Designing a nanobody against a CRP-like transcriptional regulator

How can one binder satisfy a cluster of arginines, a small nonpolar loop and the polar side chains around them? That is the problem at this site on the CRP-like cAMP-activated global transcriptional regulator from Betaproteobacteria. Charged and polar groups need partners when they give up water, while nonpolar surfaces need a close fit. All structures and binding changes here are computed, and none has been checked by experiment.

Target sequence: MLAARIELMQQMPIFGAIDAAAIEFLLEPAPVIEVAAGDYFCREGDLADGMYVLERGRVTVSKSWEDQRLLLRRLGPGDCFGEMALLDLFPRSASIRADEDCSAIRITPDNLLRLFEHDAVQFALIQMNIGREISRRLRYTDELLFRARMGEVLEAPERLVTRPGGL

Starting nanobody: EVQLVESGGGLVQPGGSLRLSCTASGMIFDDNNMGWYRQAPGNQRELAATINSLGFTSYADSVKGRFTISRDKNTVYLQMNSLKPEDTAVYYCHLLEYLYFGRVAKYWGQGTQVTVSS

Modelled complex:
Amino acid sequence: MLAARIELMQQMPIFGAIDAAAIEFLLEPAPVIEVAAGDYFCREGDLADGMYVLERGRVTVSKSWEDQRLLLRRLGPGDCFGEMALLDLFPRSASIRADEDCSAIRITPDNLLRLFEHDAVQFALIQMNIGREISRRLRYTDELLFRARMGEVLEAPERLVTRPGGL
Amino acid sequence: EVQLVESGGGLVQPGGSLRLSCTASGMIFDDNNMGWYRQAPGNQRELAATINSLGFTSYADSVKGRFTISRDKNTVYLQMNSLKPEDTAVYYCHLLEYLYFGRVAKYWGQGTQVTVSS
Repeated sequence: MLAARIELMQQMPIFGAIDAAAIEFLLEPAPVIEVAAGDYFCREGDLADGMYVLERGRVTVSKSWEDQRLLLRRLGPGDCFGEMALLDLFPRSASIRADEDCSAIRITPDNLLRLFEHDAVQFALIQMNIGREISRRLRYTDELLFRARMGEVLEAPERLVTRPGGL
Repeated sequence: EVQLVESGGGLVQPGGSLRLSCTASGMIFDDNNMGWYRQAPGNQRELAATINSLGFTSYADSVKGRFTISRDKNTVYLQMNSLKPEDTAVYYCHLLEYLYFGRVAKYWGQGTQVTVSS
């Protein structure tokens, strides 16, 4: 179980070239969070509490626009979400709903600070990996924005069915 | 389609050296992680060494100081010195191609046998 989680983490962008011992140290205090199908890991506007690494299941990332909920993306095992909470404390910019029973590892800023005190080099490498992930996202988003400003028609997000009281 | 082609395995005496290489062909995002896993008979596959696009490396404790990973663009090398019988395994080239929004494409080579025996 621990070895499988270390291998999962080693294959993520954020933990590329990070020592297994450092990953193990990081995982020791990190809780495993289970969310039933139809429930939310977090809702848009919630206080950020950390990053999640999806271990099992699938999730839908959505955002509200007027009275509609729009799909941003879907994620599966080995994907992560909420990683910006490791750099800042802004409220969640999107809702994360479990499409099926999910389990995820929650990694908090305190977990990373604990690693910093133990192994500052490994901490710095993780921060560099997070920065590169954000850079990849920024480059993609900048390209979309540029295309929209040049008059291209961007594909509209898929609309999700809004369920009464099921938020 | 991305393909990984490994070479350099073989039979060597204890204390000897081997150099493995692996070339990734096809269209690959510049931001990626390459490395070598190994699997001895009856054991789980384990990460021996890895290197990212910026040249940062990580090694299993069992090979630190004896193995050196390096890369030149889409070719990764593993210099294995002071080989021990415990290093006998099939060595697999591995590529993690980092995509946007945290997605990863994963690729494996076919494996090359390394045998350390007298």

Numbering is sequential along each chain, with no antibody scheme. Residues belong to the binder unless marked as the target's. Each variant is compared with its parent, the best design so far.

In the starting model, CDR1 offers Asp31 to target Arg132 and Arg136, and CDR2 covers target Ala17 and Leu125. CDR3 stretches from target Gln11 and Pro13 to the helix bearing target Glu133 and Tyr140.

What does Y98R+Y100H+V104I do in CDR3?

Prediction: Binding is expected to be far weaker. In the parent, Tyr98 rests against target Pro13 and Arg136, Tyr100 against target Tyr140, and Val104 against that same proline. The variant cannot be placed reliably, but Arg98 might be repelled by the target's arginines.

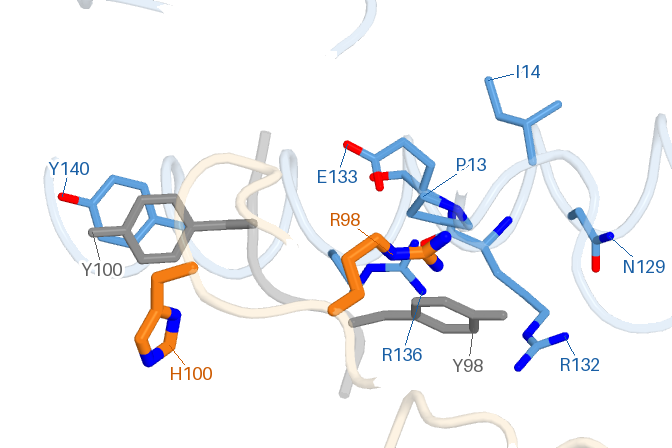
Y100H and Y98R overlaid on the parent's pose near target Pro13, Arg136 and Tyr140, with old side chains gray, new ones orange and target residues blue. These views use one predicted model apiece and draw its polar contacts as dashes; the discussion ignores those that don't recur across predictions.

How does Y98W+Y100L+G102Y compare?

Prediction: This too should be a much weaker binder. Besides altering both tyrosines, it enlarges Gly102, whose backbone hydrogen-bonds to target Glu133. Crowding is plausible, though no dependable complex emerges to show it.

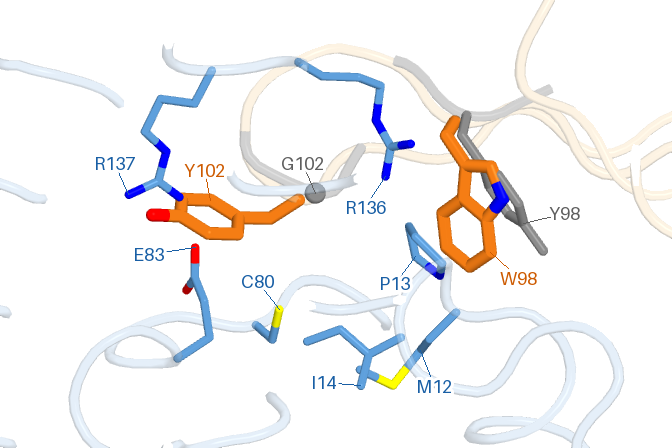
G102Y and Y98W on the parent's pose, beside target Pro13, Arg136 and Arg137.

What about F101K+K106N, also in CDR3?

Prediction: The pair is predicted to impair binding severely. Phe101 lies against target Arg73, Arg137 and Tyr140, and Lys106 hydrogen-bonds to target Gln11. The new contacts are uncertain, but Lys101 would bring positive charge near two arginines, and Asn106 may be too short for its partner.

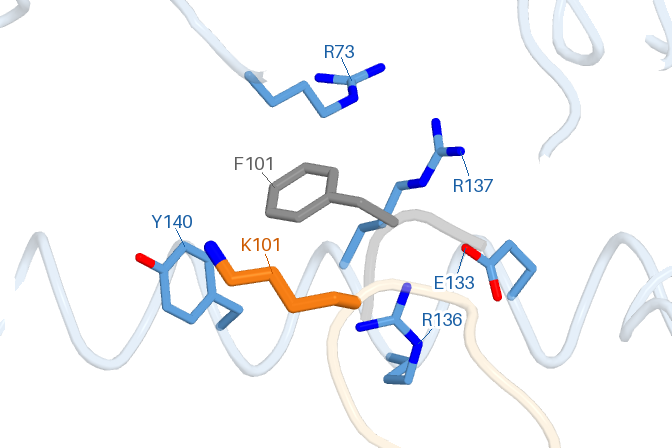
F101K with target Arg73, Arg137 and Tyr140.

What happens with F101G+G102S+R103G?

Prediction: This variant is expected to be a far stronger binder, and it becomes the parent. Phe101's packing and the backbone hydrogen bonds to target Glu133 disappear, and Gly101 instead bonds backbone to backbone with target Arg136. Ser102 grazes target Glu133 and Arg137, while Gly103 gives up a faint contact with target Asp79.

Elsewhere, framework Arg45 gains a salt bridge to target Glu7, Ser58 a hydrogen bond to the backbone of target Asp19, and Tyr100 contact with target Arg139, although Leu99 loses its backbone bond to target Arg136. A slimmer, less positive loop may settle better against this arginine-rich helix, but no single substitution can take the credit.

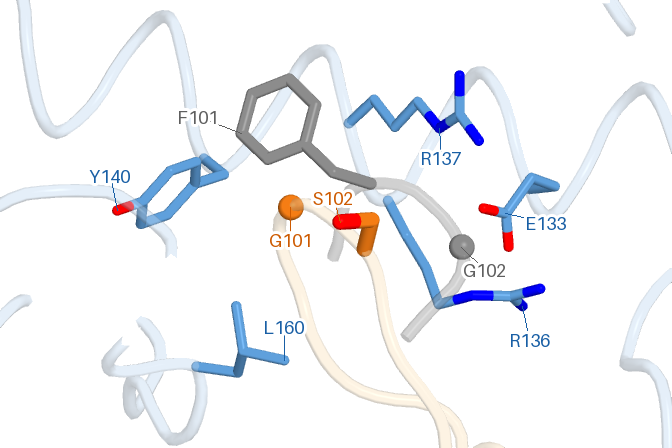
F101G and G102S near target Glu133, Arg136 and Arg137, with the old binder overlaid on the new pose.

Where does L99G+G103R take this loop?

Prediction: It is predicted to impair binding. Position 99 only brushes target Arg136 before and after, and position 103 has no lasting partner, so the contacts do not explain the loss.

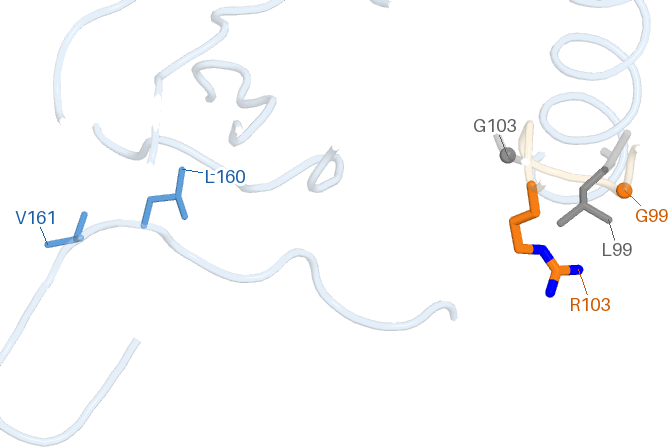
L99G and G103R with target Leu160 and Val161.

How does CDR1 respond to I28M+D31P?

Prediction: A much weaker binder is expected, with no trustworthy placement. Ile28 has no consistent contact, but Asp31 forms salt bridges with target Arg132 and Arg136. Proline cannot supply that charge, which is the likeliest cost.

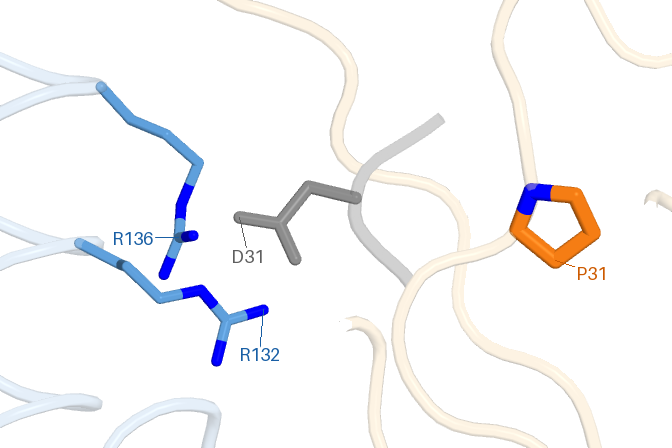
D31P on the parent's pose, facing target Arg132 and Arg136.

What follows from N52D+T57L+G101Y, spanning CDR2 and CDR3?

Prediction: Modelled binding falls sharply, leaving the geometry unresolved. Asn52 sits against target Ala17, which Thr57 just reaches. Aspartate might bury a charge there, while Tyr101 could disturb the backbone bond to target Arg136.

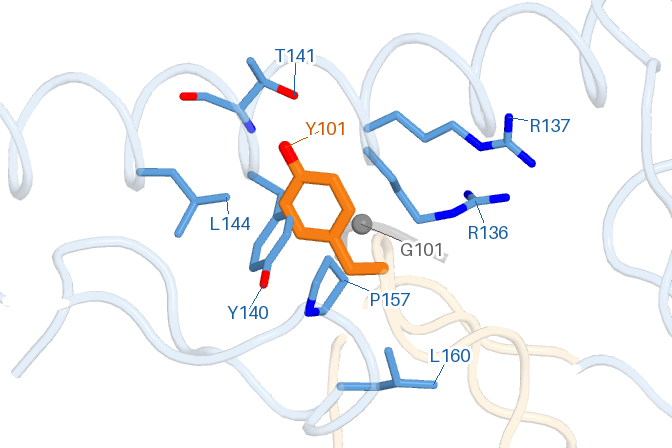
G101Y on the parent's pose, near target Arg136, Arg137 and Tyr140.

What is the effect of S58N+Y98F?

Prediction: Together they are predicted to impair binding greatly. Ser58 hydrogen-bonds to both side chain and backbone of target Asp19, an arrangement the longer asparagine may not match. Phe98 keeps its ring but loses a hydroxyl near target Arg136. Without a reliable structure, either could be responsible.

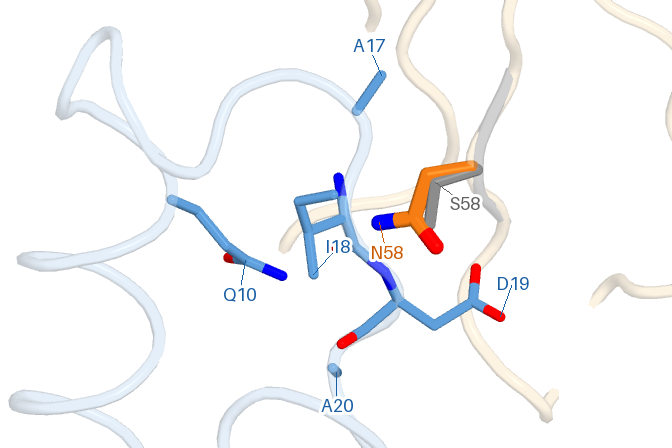
S58N on the parent's pose, beside target Ala17 and Asp19.

And S58F+Y98M+Y100Q?

Prediction: It is expected to be a far weaker binder, of uncertain orientation. Phe58 has no hydroxyl for target Asp19, Met98 no flat ring for target Pro13, and Gln100 replaces a side chain contacting target Arg136, Arg139 and Tyr140.

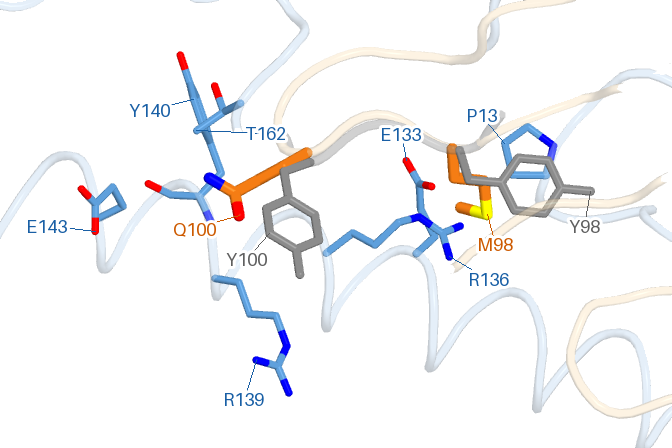
Y100Q and Y98M on the parent's pose, with target Pro13, Arg136 and Tyr140.

How does N33L+Y100P, in CDR1 and CDR3, fare?

Prediction: It is predicted to improve binding, and both substitutions pass into the new parent. Where Asn33 only skims target Gly16 and Ala17, Leu33 packs against them, plausibly suiting their small, exposed surfaces. Pro100 keeps only target Tyr140 of the tyrosine's partners, but Gly101 adds a backbone bond to target Arg137, and Ser102 a hydrogen bond to target Arg73. Proline may steady a useful loop shape, though the two effects cannot be separated.

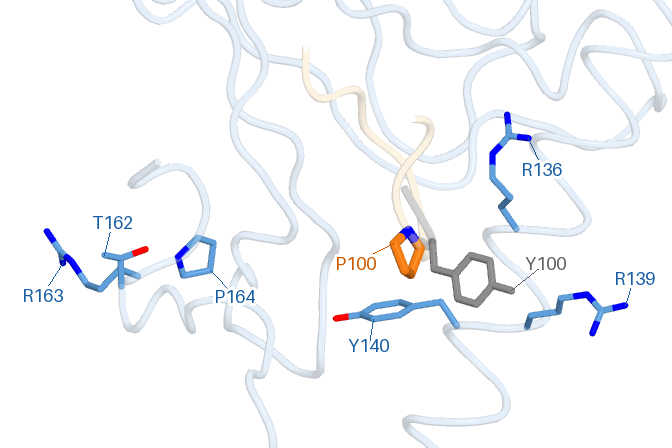
Y100P with target Arg136, Arg139 and Tyr140.

What comes of F56M+S58P+L99V?

Prediction: Binding is expected to weaken greatly, and no clear arrangement is found. The variant removes the ring lying on target Leu125 and the hydroxyl serving target Asp19. Those CDR2 losses probably outweigh changing Leu99, which hardly reaches target Arg136.

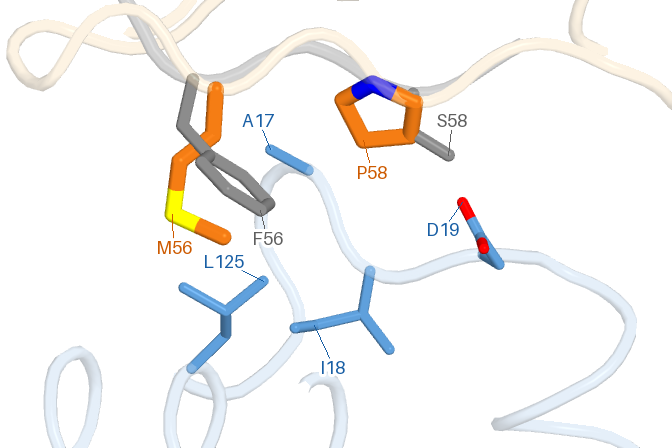
S58P and F56M on the parent's pose, near target Ala17, Asp19 and Leu125.

What does D31E+T50I do across CDR1 and CDR2?

Prediction: It is predicted to impair binding heavily. Glu31 keeps the charge that pairs with target Arg132 and Arg136 but holds it farther out, and Ile50 adds bulk where threonine meets target Ala17. Spacing may matter at either spot, though the new contacts are undetermined.

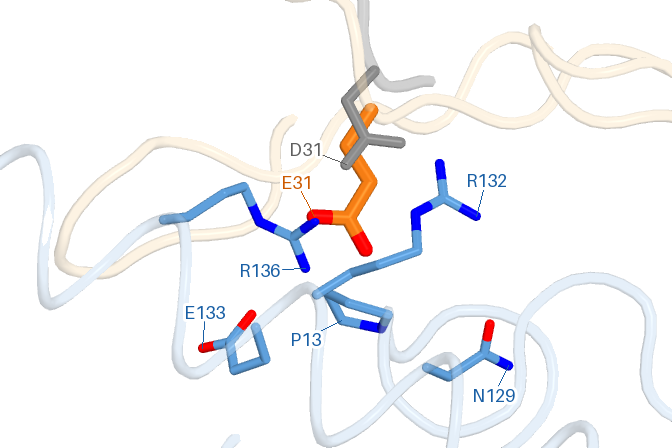
D31E on the parent's pose, beside target Arg132 and Arg136.

How about L33K+T50S+N52S in the same loops?

Prediction: The expected result is a far weaker binder without a settled position. All three parent residues surround target Ala17. Adding a charge and shortening two side chains could loosen that enclosure.

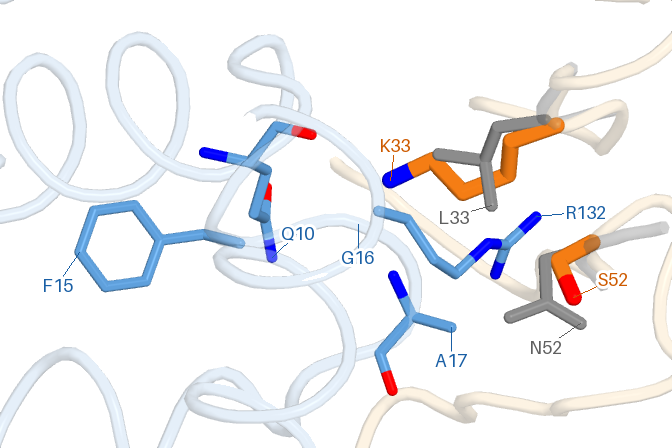
L33K and N52S on the parent's pose, around target Gly16 and Ala17.

What if CDR3 carries L99D+V104I?

Prediction: Computed binding drops steeply, and the fit cannot be established. Leu99 is marginal to target Arg136, while Val104 touches target Pro13, where isoleucine might be too large. The contacts give no firm explanation.

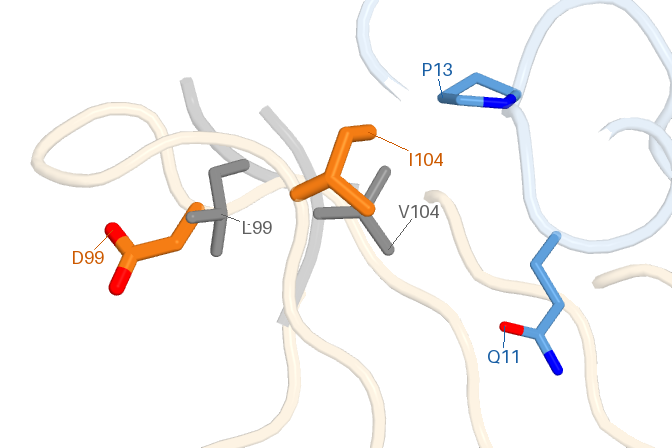
V104I and L99D on the parent's pose, with target Gln11 and Pro13.

How does H94T+Y98T affect the design?

Prediction: A large loss of binding is predicted. His94 packs against target Gln11, and Tyr98 against target Pro13 and Arg136. Short threonines may fail to fill the space these rings occupy, although no credible model shows where they sit.

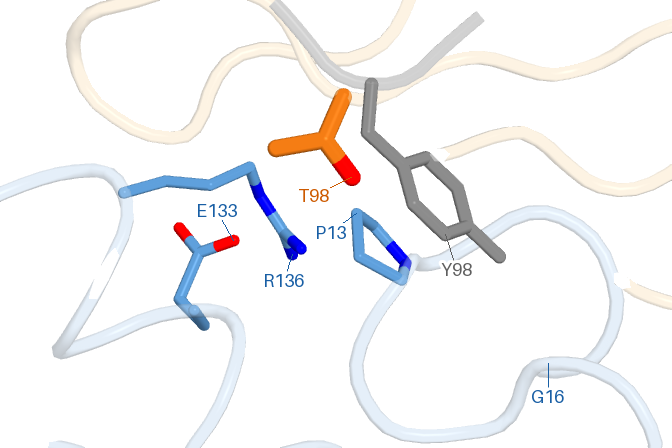
Y98T on the parent's pose, near target Pro13 and Arg136.

What changes with G101A+S102P?

Prediction: This is expected to be a much weaker binder, and its placement is doubtful. Alanine may restrict the backbone angles that let Gly101 bond to target Arg136 and Arg137. Proline constrains the loop further and lacks a hydroxyl for target Arg73.

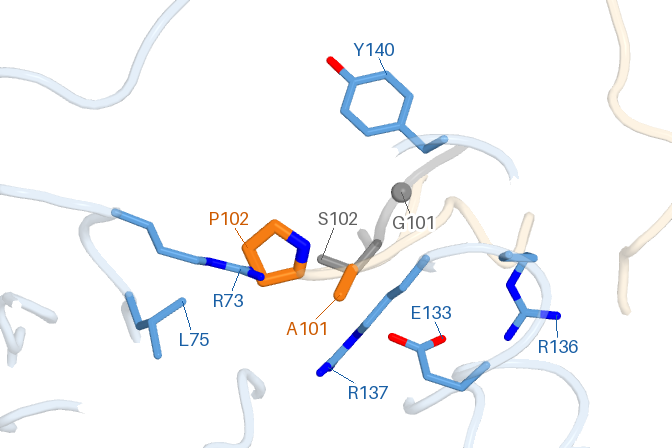
S102P and G101A on the parent's pose, beside target Arg73, Arg136 and Arg137.

Where does F56L+S58I+G101L lead?

Prediction: It is predicted to impair binding severely, with no well-defined complex. Leu56 offers target Leu125 less surface, the Ile58 side chain cannot hydrogen-bond to target Asp19, and Leu101 may obstruct the backbone's approach to the target helix.

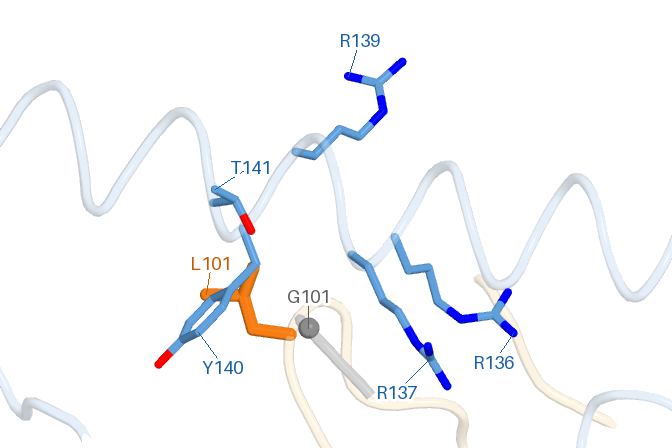
G101L on the parent's pose, near target Arg136, Arg137 and Tyr140.

What does F56Y+Y98F+G101R do?

Prediction: A far weaker binder is expected. A hydroxyl is added near nonpolar target Leu125 and another removed near target Arg136, while Arg101 brings bulk and positive charge toward the target's arginines. Any might hurt, as the resulting contacts remain unclear.

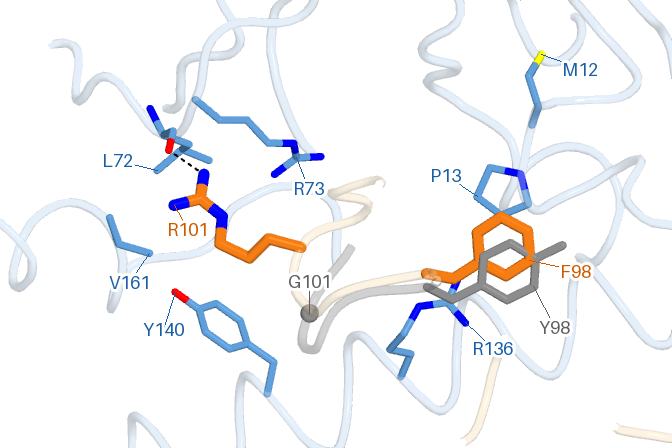
Y98F and G101R with target Pro13, Arg73, Arg136 and Tyr140.

The best design overall carries N33L+Y100P+F101G+G102S+R103G. It has a confidently modelled interface and is expected to be a far stronger binder than the starting nanobody.

Final sequence: EVQLVESGGGLVQPGGSLRLSCTASGMIFDDNLMGWYRQAPGNQRELAATINSLGFTSYADSVKGRFTISRDKNTVYLQMNSLKPEDTAVYYCHLLEYLPGSGVAKYWGQGTQVTVSS

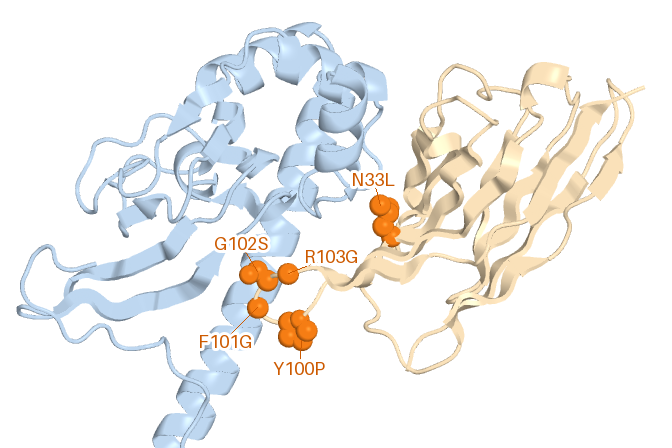
The final complex, with the target pale blue, the binder pale orange and side chains that differ from the start as orange spheres.

The predictions favor meeting the target's arginines with a short acid, Asp31, and a compact Pro100, Gly101, Ser102, Gly103 loop offering backbone and hydroxyl hydrogen bonds. Around target Ala17 they favor nonpolar Leu33 alongside Thr50 and Asn52, with the small hydroxyl of Ser58 serving target Asp19. Aromatic Tyr98 and compact Val104 cover target Pro13, Phe56 covers target Leu125, Tyr37 and Lys106 hydrogen-bond to target Gln11, and Arg45 pairs with target Glu7.

They disfavor added positive charge in CDR3, anything larger than glycine at 101, and replacement of Asp31, Phe56, Ser58 or Tyr98, even by close relatives. Because every variant combines substitutions, these preferences for individual positions remain inferences.